How does a binder grip a surface where hydrophobic side chains lie among charged ones and exposed backbone? Covering the former can pay, but burying a polar group without a partner has a cost. That is the problem posed by the helices and loops of mitochondrial Cx9C motif-containing protein 4 from leotiomyceta.

The target sequence: MPLKNDIATEQPCHSKACAIQDCLAKNNYSEEKCRSQVDALYDCCNAFYEKNGDDATSVSCPKAHLLRLKMKQRSEERQA

The starting binder, a nanobody: EVQLVESGGGLVQAGGSLRLSCVASGIDSHHHFPAWYRQPPGNERDWVATIYKDEPNYADSVKGRFTVSRDNAKNTLYLQMNSLEPEDTATYYCWDVINEIWGQGTLVTVSS

Co-folded model of the target and the binder:
């Protein structure tokens, strides 16, 4: 599914959140196996906040401040 | 700033019931992927139940006995445990995959 359509829907980033649940169910809820799906949600949520401002809300997204902290931590983990 | 706090654990006889609560703070009322895990003494954490948009899923070992639910207005996740067995003895944790955070755990001991 296209990322842009997800951020324009009534439930922004919903499909990315569903993908995380699907991955967890397939992997016996081993969160380490589903980190790429979490990263995809974070990318979608970041685009949502860039378009709509940090005061916007989505049921599928962390608050903008928390999102950016998590993305920074994930970026640092990949470079370590 | 973001915290998950479990409560409701305790000692209960086999066949009894217990209700666990997990209160989220620092997270929007649109809480994302609450789930329950448990860690039996000396063992690894096992998944118990999850709920997403009111659709629950359960591990086979607890189906029909446990019910997960949530109250978005209170940012609270519940686990209703019925027909408890000694094998259900564990520390129960709630977890939020989006924020990658665990609660501190609440101990449930089921005596035979």
């Amino acid at each position: 599914m296209p990322l842009k359509n997800d951020i324009a829907t009534e439930q922004p980033c919903h499909s990315k959140a569903c993908a995380i649940q699907d991955c967890l169910a397939k992997n016996n809820y081993s969160e380490e196996k589903c980190r790429s799906q979490v990263d995809a949600l974070y990318d979608c949520c970041n685009a949502f906040y860039e378009k709509n401002g940090d005061d916007a809300t989505s049921v599928s997204c962390p608050k903008a401040h928390l999102l950016r902290l998590k993305m920074k931590q994930r970026s640092e983990e990949r470079q370590a | 700033e973001v915290q998950l706090v479990e409560s409701g654990g305790g000692l209960v006889q086999a066949g009894g019931s217990l209700r666990l609560s997990c209160v989220a703070s620092g997270i929007d009322s649109h809480h994302h992927f609450p789930a329950w895990y448990r860690q039996p003494p000396g063992n690894e954490r096992d998944w118990v139940a999850t709920i997403y948009k009111d659709e629950p899923n359960y591990a086979d070992s607890v189906k029909g006995r446990f019910t997960v639910s949530r109250d978005n207005a209170k940012n609270t996740l519940y686990l209703q445990m019925n027909s408890l067995e000694p094998e259900d003895t564990a520390t129960y944790y709630c977890w939020d995959v989006i924020n990658e955070i665990w609660g501190q755990g609440t101990l449930v001991t089921v005596s035979s």

Numbering runs sequentially along each chain, without an antibody scheme. All structures and binding effects here are a model's plausible guesses, not measurements. Each step makes one or two swaps in the template, the best design so far.

What does Asp28Gly + His32Leu do in the binder's CDR1 loop? Predicted affinity is about the same. Position 28 only grazes the target either way. Leu32 still rests against target Ser60 but cannot make histidine's hydrogen bond to the Val59 backbone, which seems dispensable here. The template stays.

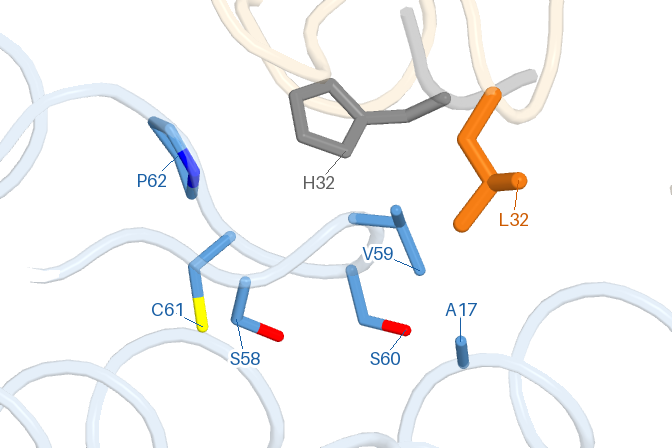
His32Leu near target Val59 and Ser60, with the old side chain gray, the new one orange and target residues blue. In every panel, a dashed line is a polar contact in that particular model; the discussion ignores those that don't recur across predictions.

And His32Trp, a larger ring at the same spot? The calculation is indifferent. Trp32 finds no steady contact, and binder Asn99 loses its backbone hydrogen bond to target Lys70. A new salt bridge from binder Asp28 to target Lys63 may compensate.

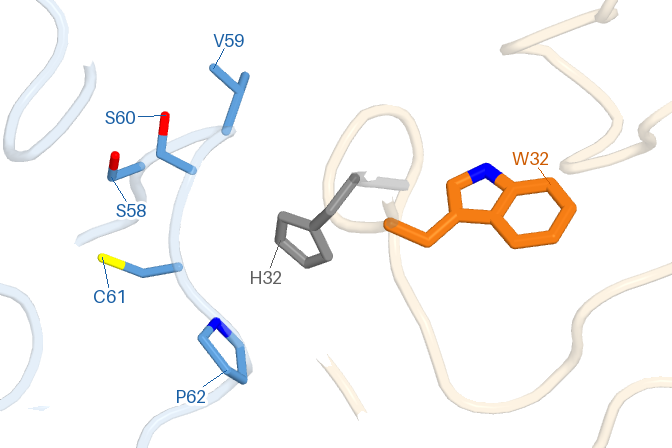
His32Trp beside target residues Ser58 to Pro62.

How does Gly26Lys + His30Met fare, also in CDR1? It is expected neither to help nor to hurt. Lys26 hardly reaches target Lys63, Met30 gives up histidine's contact with Val59, and binder Trp95 slips off Leu24. These contacts appear to carry little weight.

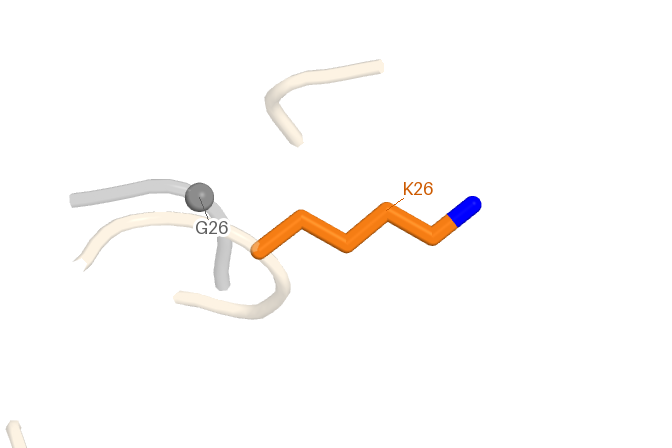
Gly26Lys, with the old binder laid onto the new pose and no target residue close enough to draw.

What about Tyr52His in CDR2? Predicted affinity hardly moves. Histidine settles against target Cys18, which tyrosine only brushes, but that contact brings no evident gain and the starting design remains the template.

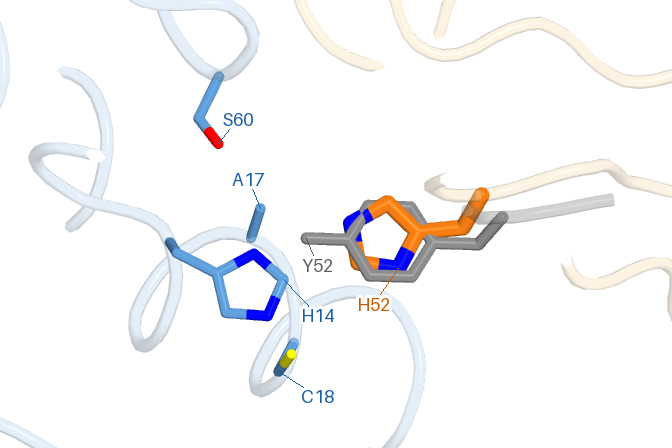
Tyr52His near target His14, Ala17 and Cys18.

What happens with Asn99Lys in CDR3? Predicted affinity is higher, and this becomes the template. Position 99 trades a backbone hydrogen bond to target Lys70 for contact with Leu66, which suits lysine's long hydrocarbon stem. Binder Asp28 now lies against Lys63 and Leu66 and hydrogen-bonds to the Lys63 backbone. That rearrangement may supply the benefit, although binder Val2, Phe33 and Trp95 each lose a contact.

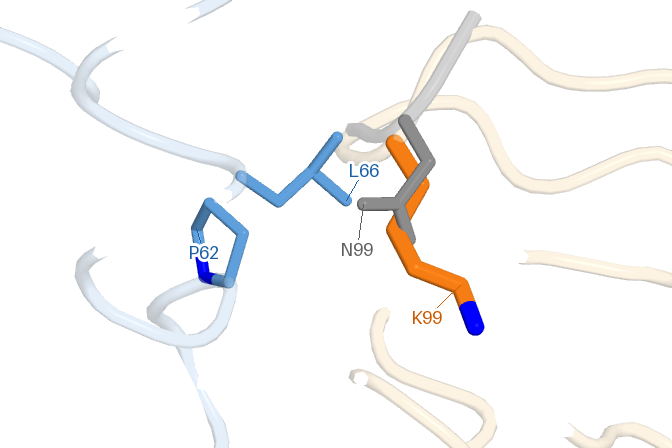
Asn99Lys beside target Pro62 and Leu66.

Does Tyr52Thr + Asn57Thr in CDR2 matter? The calculation sees little difference. In the current template, Tyr52 hydrogen-bonds to target His14 and Ser60 and leans on His14 and Ala17; the short threonine keeps none of this. Position 57 stays peripheral, and binder Thr50 leaves Tyr29. Tyrosine's bonds may barely repay the cost of shedding water.

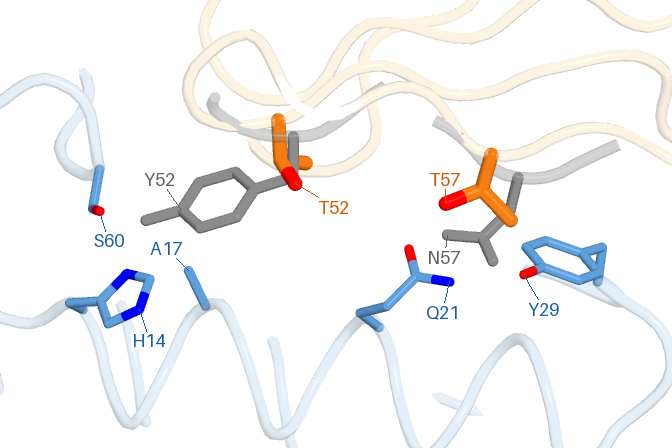
Tyr52Thr + Asn57Thr near target His14, Ala17, Tyr29 and Ser60.

What follows from Asp28Ile alone? It is expected to hurt badly, and the model cannot place the binder with confidence. Isoleucine cannot make aspartate's hydrogen bond to the target's Lys63 backbone, a plausible cause, though there are no reliable new contacts to inspect. Glycine was tolerated here earlier, but before that bond had formed.

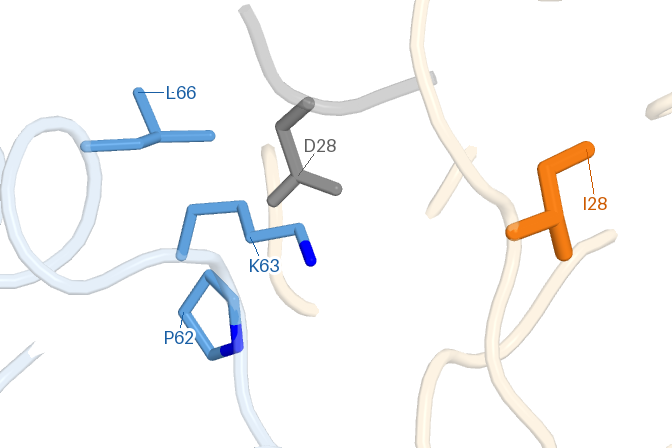
Asp28Ile laid onto the earlier pose, near target Pro62, Lys63 and Leu66.

How does the design respond to Tyr52Phe + Trp95Phe, in CDR2 and CDR3? The pair is strongly favored by the calculation and is carried forward. Lacking the hydroxyl, Phe52 drops the bonds to target His14 and Ser60 and lies along Ala17, Cys18 and Gln21, a helix face that plausibly suits a nonpolar ring. Binder Lys53 gains a hydrogen bond to His14, while Phe95 touches Glu31 as tryptophan did. Neither swap can claim the credit alone.

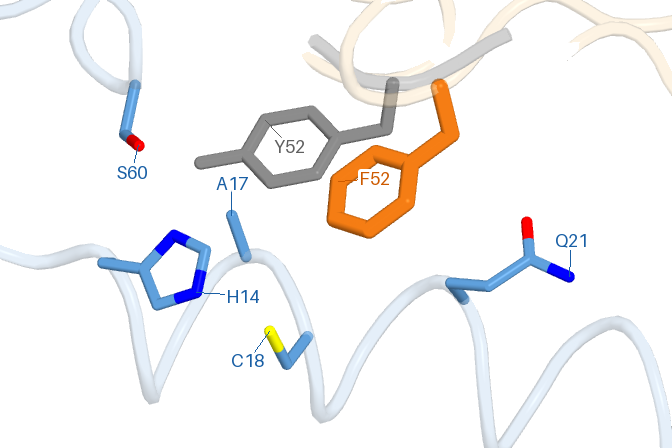
Tyr52Phe near target His14, Ala17, Cys18 and Gln21.

What comes of changing charges with Lys53Glu + Glu100Gln? Predicted affinity rises, making this the new template. Glu53 in CDR2 keeps both the contact and the hydrogen bond with target His14. Gln100 in CDR3 keeps the Val38 contact and the backbone bond to Lys70, but loses the salt bridge to Arg74. With no contact gained, the improvement is not readily explained.

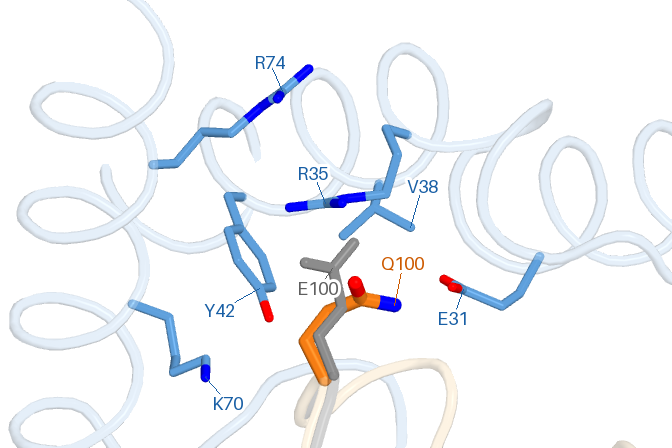
Glu100Gln near target Val38, Lys70 and Arg74.

Where does Phe33Thr + Lys99Ile lead? To much lower predicted affinity. Phe33 in CDR1 covers target Ile20, Gln21 and Leu24, whereas threonine holds none of them. Ile99 adds contacts with Pro62 and Lys70, yet binder Ile27 leaves His65 and Leu66, and Asp28 loses its bond to Lys63. Uncovering the helix and loosening CDR1 could both contribute.

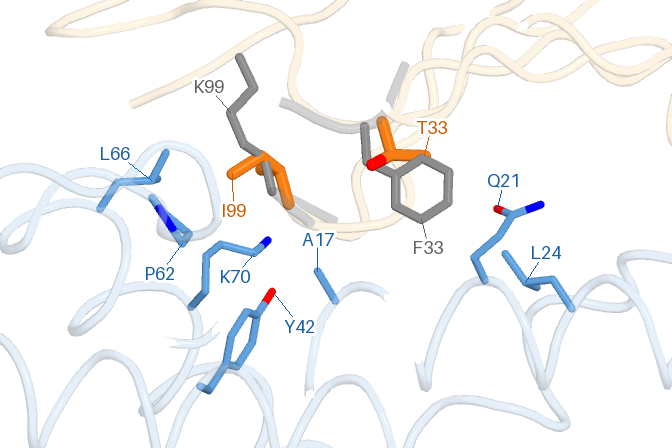
Phe33Thr + Lys99Ile near target Gln21, Leu24, Pro62, Leu66 and Lys70.

What is the effect of Thr50Val + Ile98Arg? The calculation strongly disfavors it. Val50 in CDR2 meets target Tyr29 just as threonine does. In CDR3, Arg98 gains a hydrogen bond to the Val59 backbone and contact with Cys61 but abandons Leu41, and binder Ile27 again comes off His65 and Leu66. A charge in this partly hydrophobic recess is the likelier culprit, though it is not tested alone.

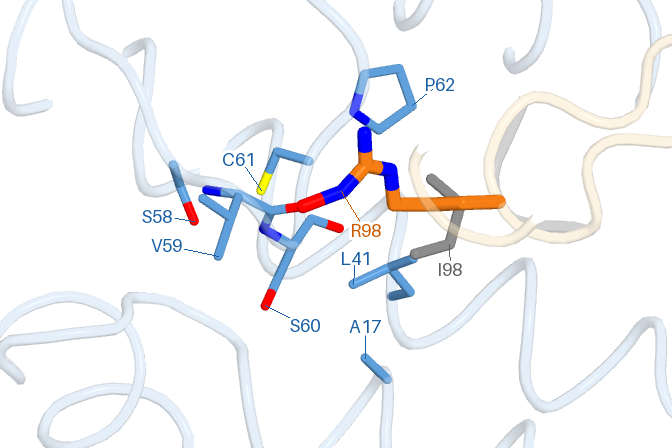
Ile98Arg near target Leu41, Val59, Cys61 and Pro62.

What about the isomer swap Ile27Leu in CDR1? Predicted affinity is essentially unchanged, and the template stands. Isoleucine sits against target His65 and Leu66, while leucine merely skims Lys63 and His65. Losing Ile27's contacts is therefore probably not enough to explain the preceding large drops.

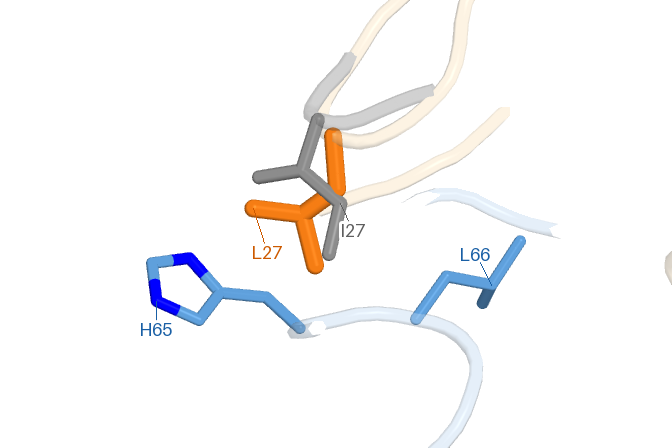
Ile27Leu near target His65 and Leu66.

How is Asp28Tyr received? It is expected to hurt. The ring touches target Lys63 but loses the backbone hydrogen bond and the Leu66 contact, and neighboring binder Ile27 lets go too. Together with the isoleucine result, this suggests that a small hydrogen-bond acceptor fits here better than bulk.

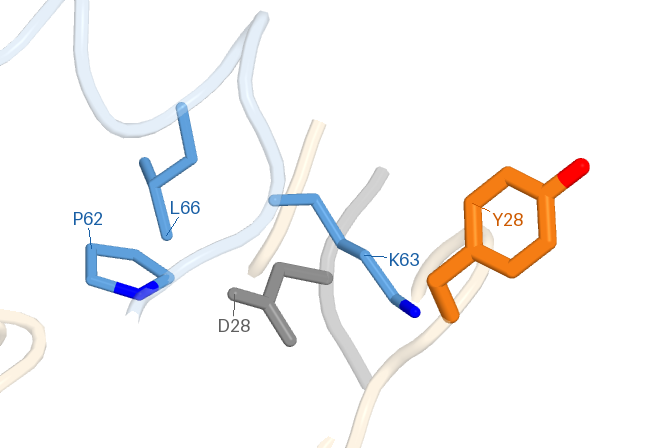
Asp28Tyr near target Pro62, Lys63 and Leu66.

What does Phe33Trp + Phe52Asp bring? Predicted affinity falls sharply. Trp33 keeps target Gln21 and reaches Ala17 but leaves Ile20 and Leu24. Asp52 makes no lasting contact where phenylalanine covered Ala17, Cys18 and Gln21. Both swaps disturb the nonpolar covering of the same helix, so the blame cannot be divided.

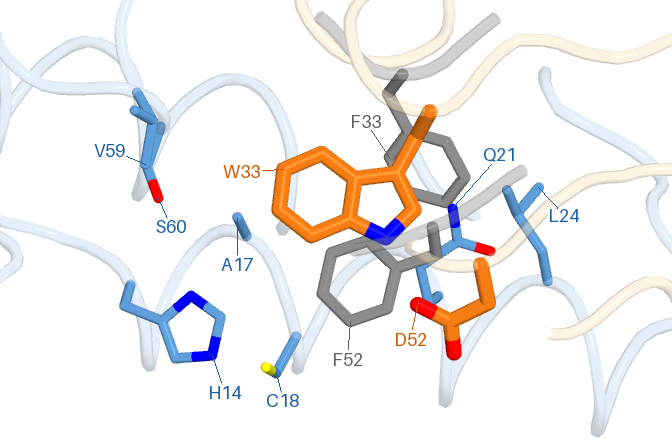
Phe33Trp + Phe52Asp near target Ala17, Cys18, Gln21 and Leu24.

How does Asn57Ser + Ile98Trp turn out? It is heavily disfavored by the calculation. Position 57 remains on the fringe. Trp98 keeps isoleucine's contacts and adds target Ala17 and Ile20, but binder Phe33 loses Ile20 and His32 loses its bond to Val59. The large ring may crowd its neighbors, so that touching more of the target gives a poorer fit.

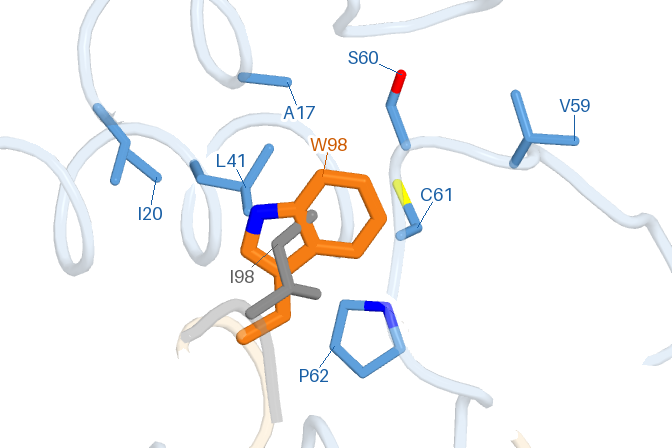
Ile98Trp near target Ala17, Ile20, Leu41 and Pro62.

And His32Leu + Phe95Trp? Predicted affinity is lower. Leu32 trades the hydrogen bond to target Val59 for contact with Pro62, Trp95 still meets Glu31, and binder Ile98 loses Ser60. Leucine was tolerated in the first step, which casts suspicion on tryptophan, but the template has changed since then.

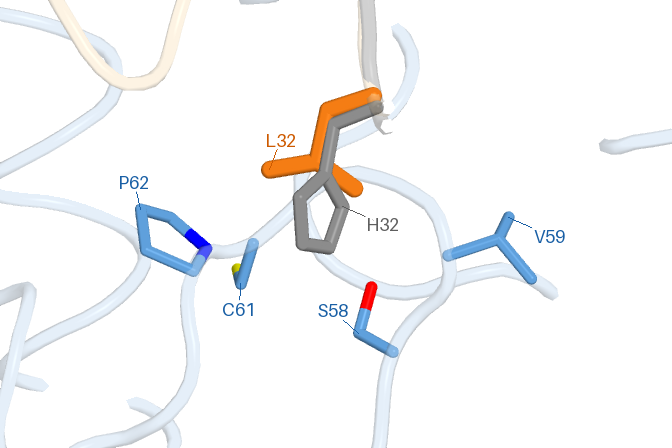
His32Leu near target Val59, Cys61 and Pro62.

The best design overall carries Tyr52Phe + Lys53Glu + Trp95Phe + Asn99Lys + Glu100Gln. Its predicted affinity is far higher than that of the start, and its interface is modelled with confidence.

Its sequence: EVQLVESGGGLVQAGGSLRLSCVASGIDSHHHFPAWYRQPPGNERDWVATIFEDEPNYADSVKGRFTVSRDNAKNTLYLQMNSLEPEDTATYYCFDVIKQIWGQGTLVTVSS

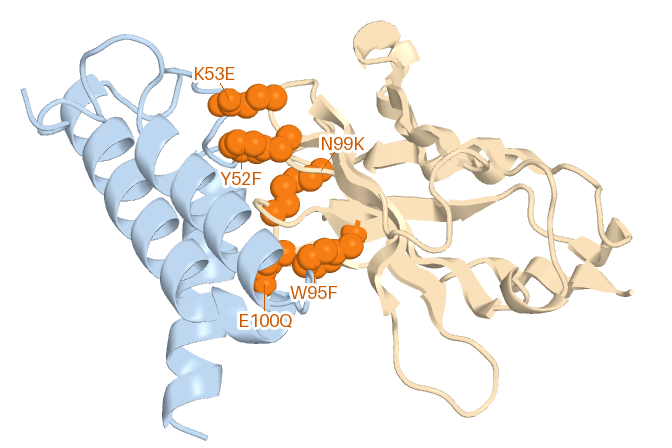
The final complex, with the target pale blue, the binder pale orange and side chains that differ from the start as orange spheres.

For this target, the predictions favor nonpolar cover on the helix from Ala17 to Leu24, supplied by binder Phe33, Phe52 and Val97. They favor a moderately sized hydrophobic residue, Ile98, against target Leu41, Ser60 and Pro62. Near target Lys63 and Leu66, they favor the small acceptor Asp28 and the long side chain of Lys99. The best design also sets binder Glu53 against His14, Phe95 against Glu31 and Gln100 against Val38, though each arrived in a pair, while framework Tyr37 and Trp47 hold target Tyr29.

Binder positions 26, 27, 30 and 57 look more forgiving, and the salt bridge to target Arg74 appears optional. The predictions argue against large or hydrophobic replacements for Asp28. On the less certain evidence of paired swaps, they also argue against arginine or tryptophan at 98, threonine or tryptophan at 33, and aspartate at 52.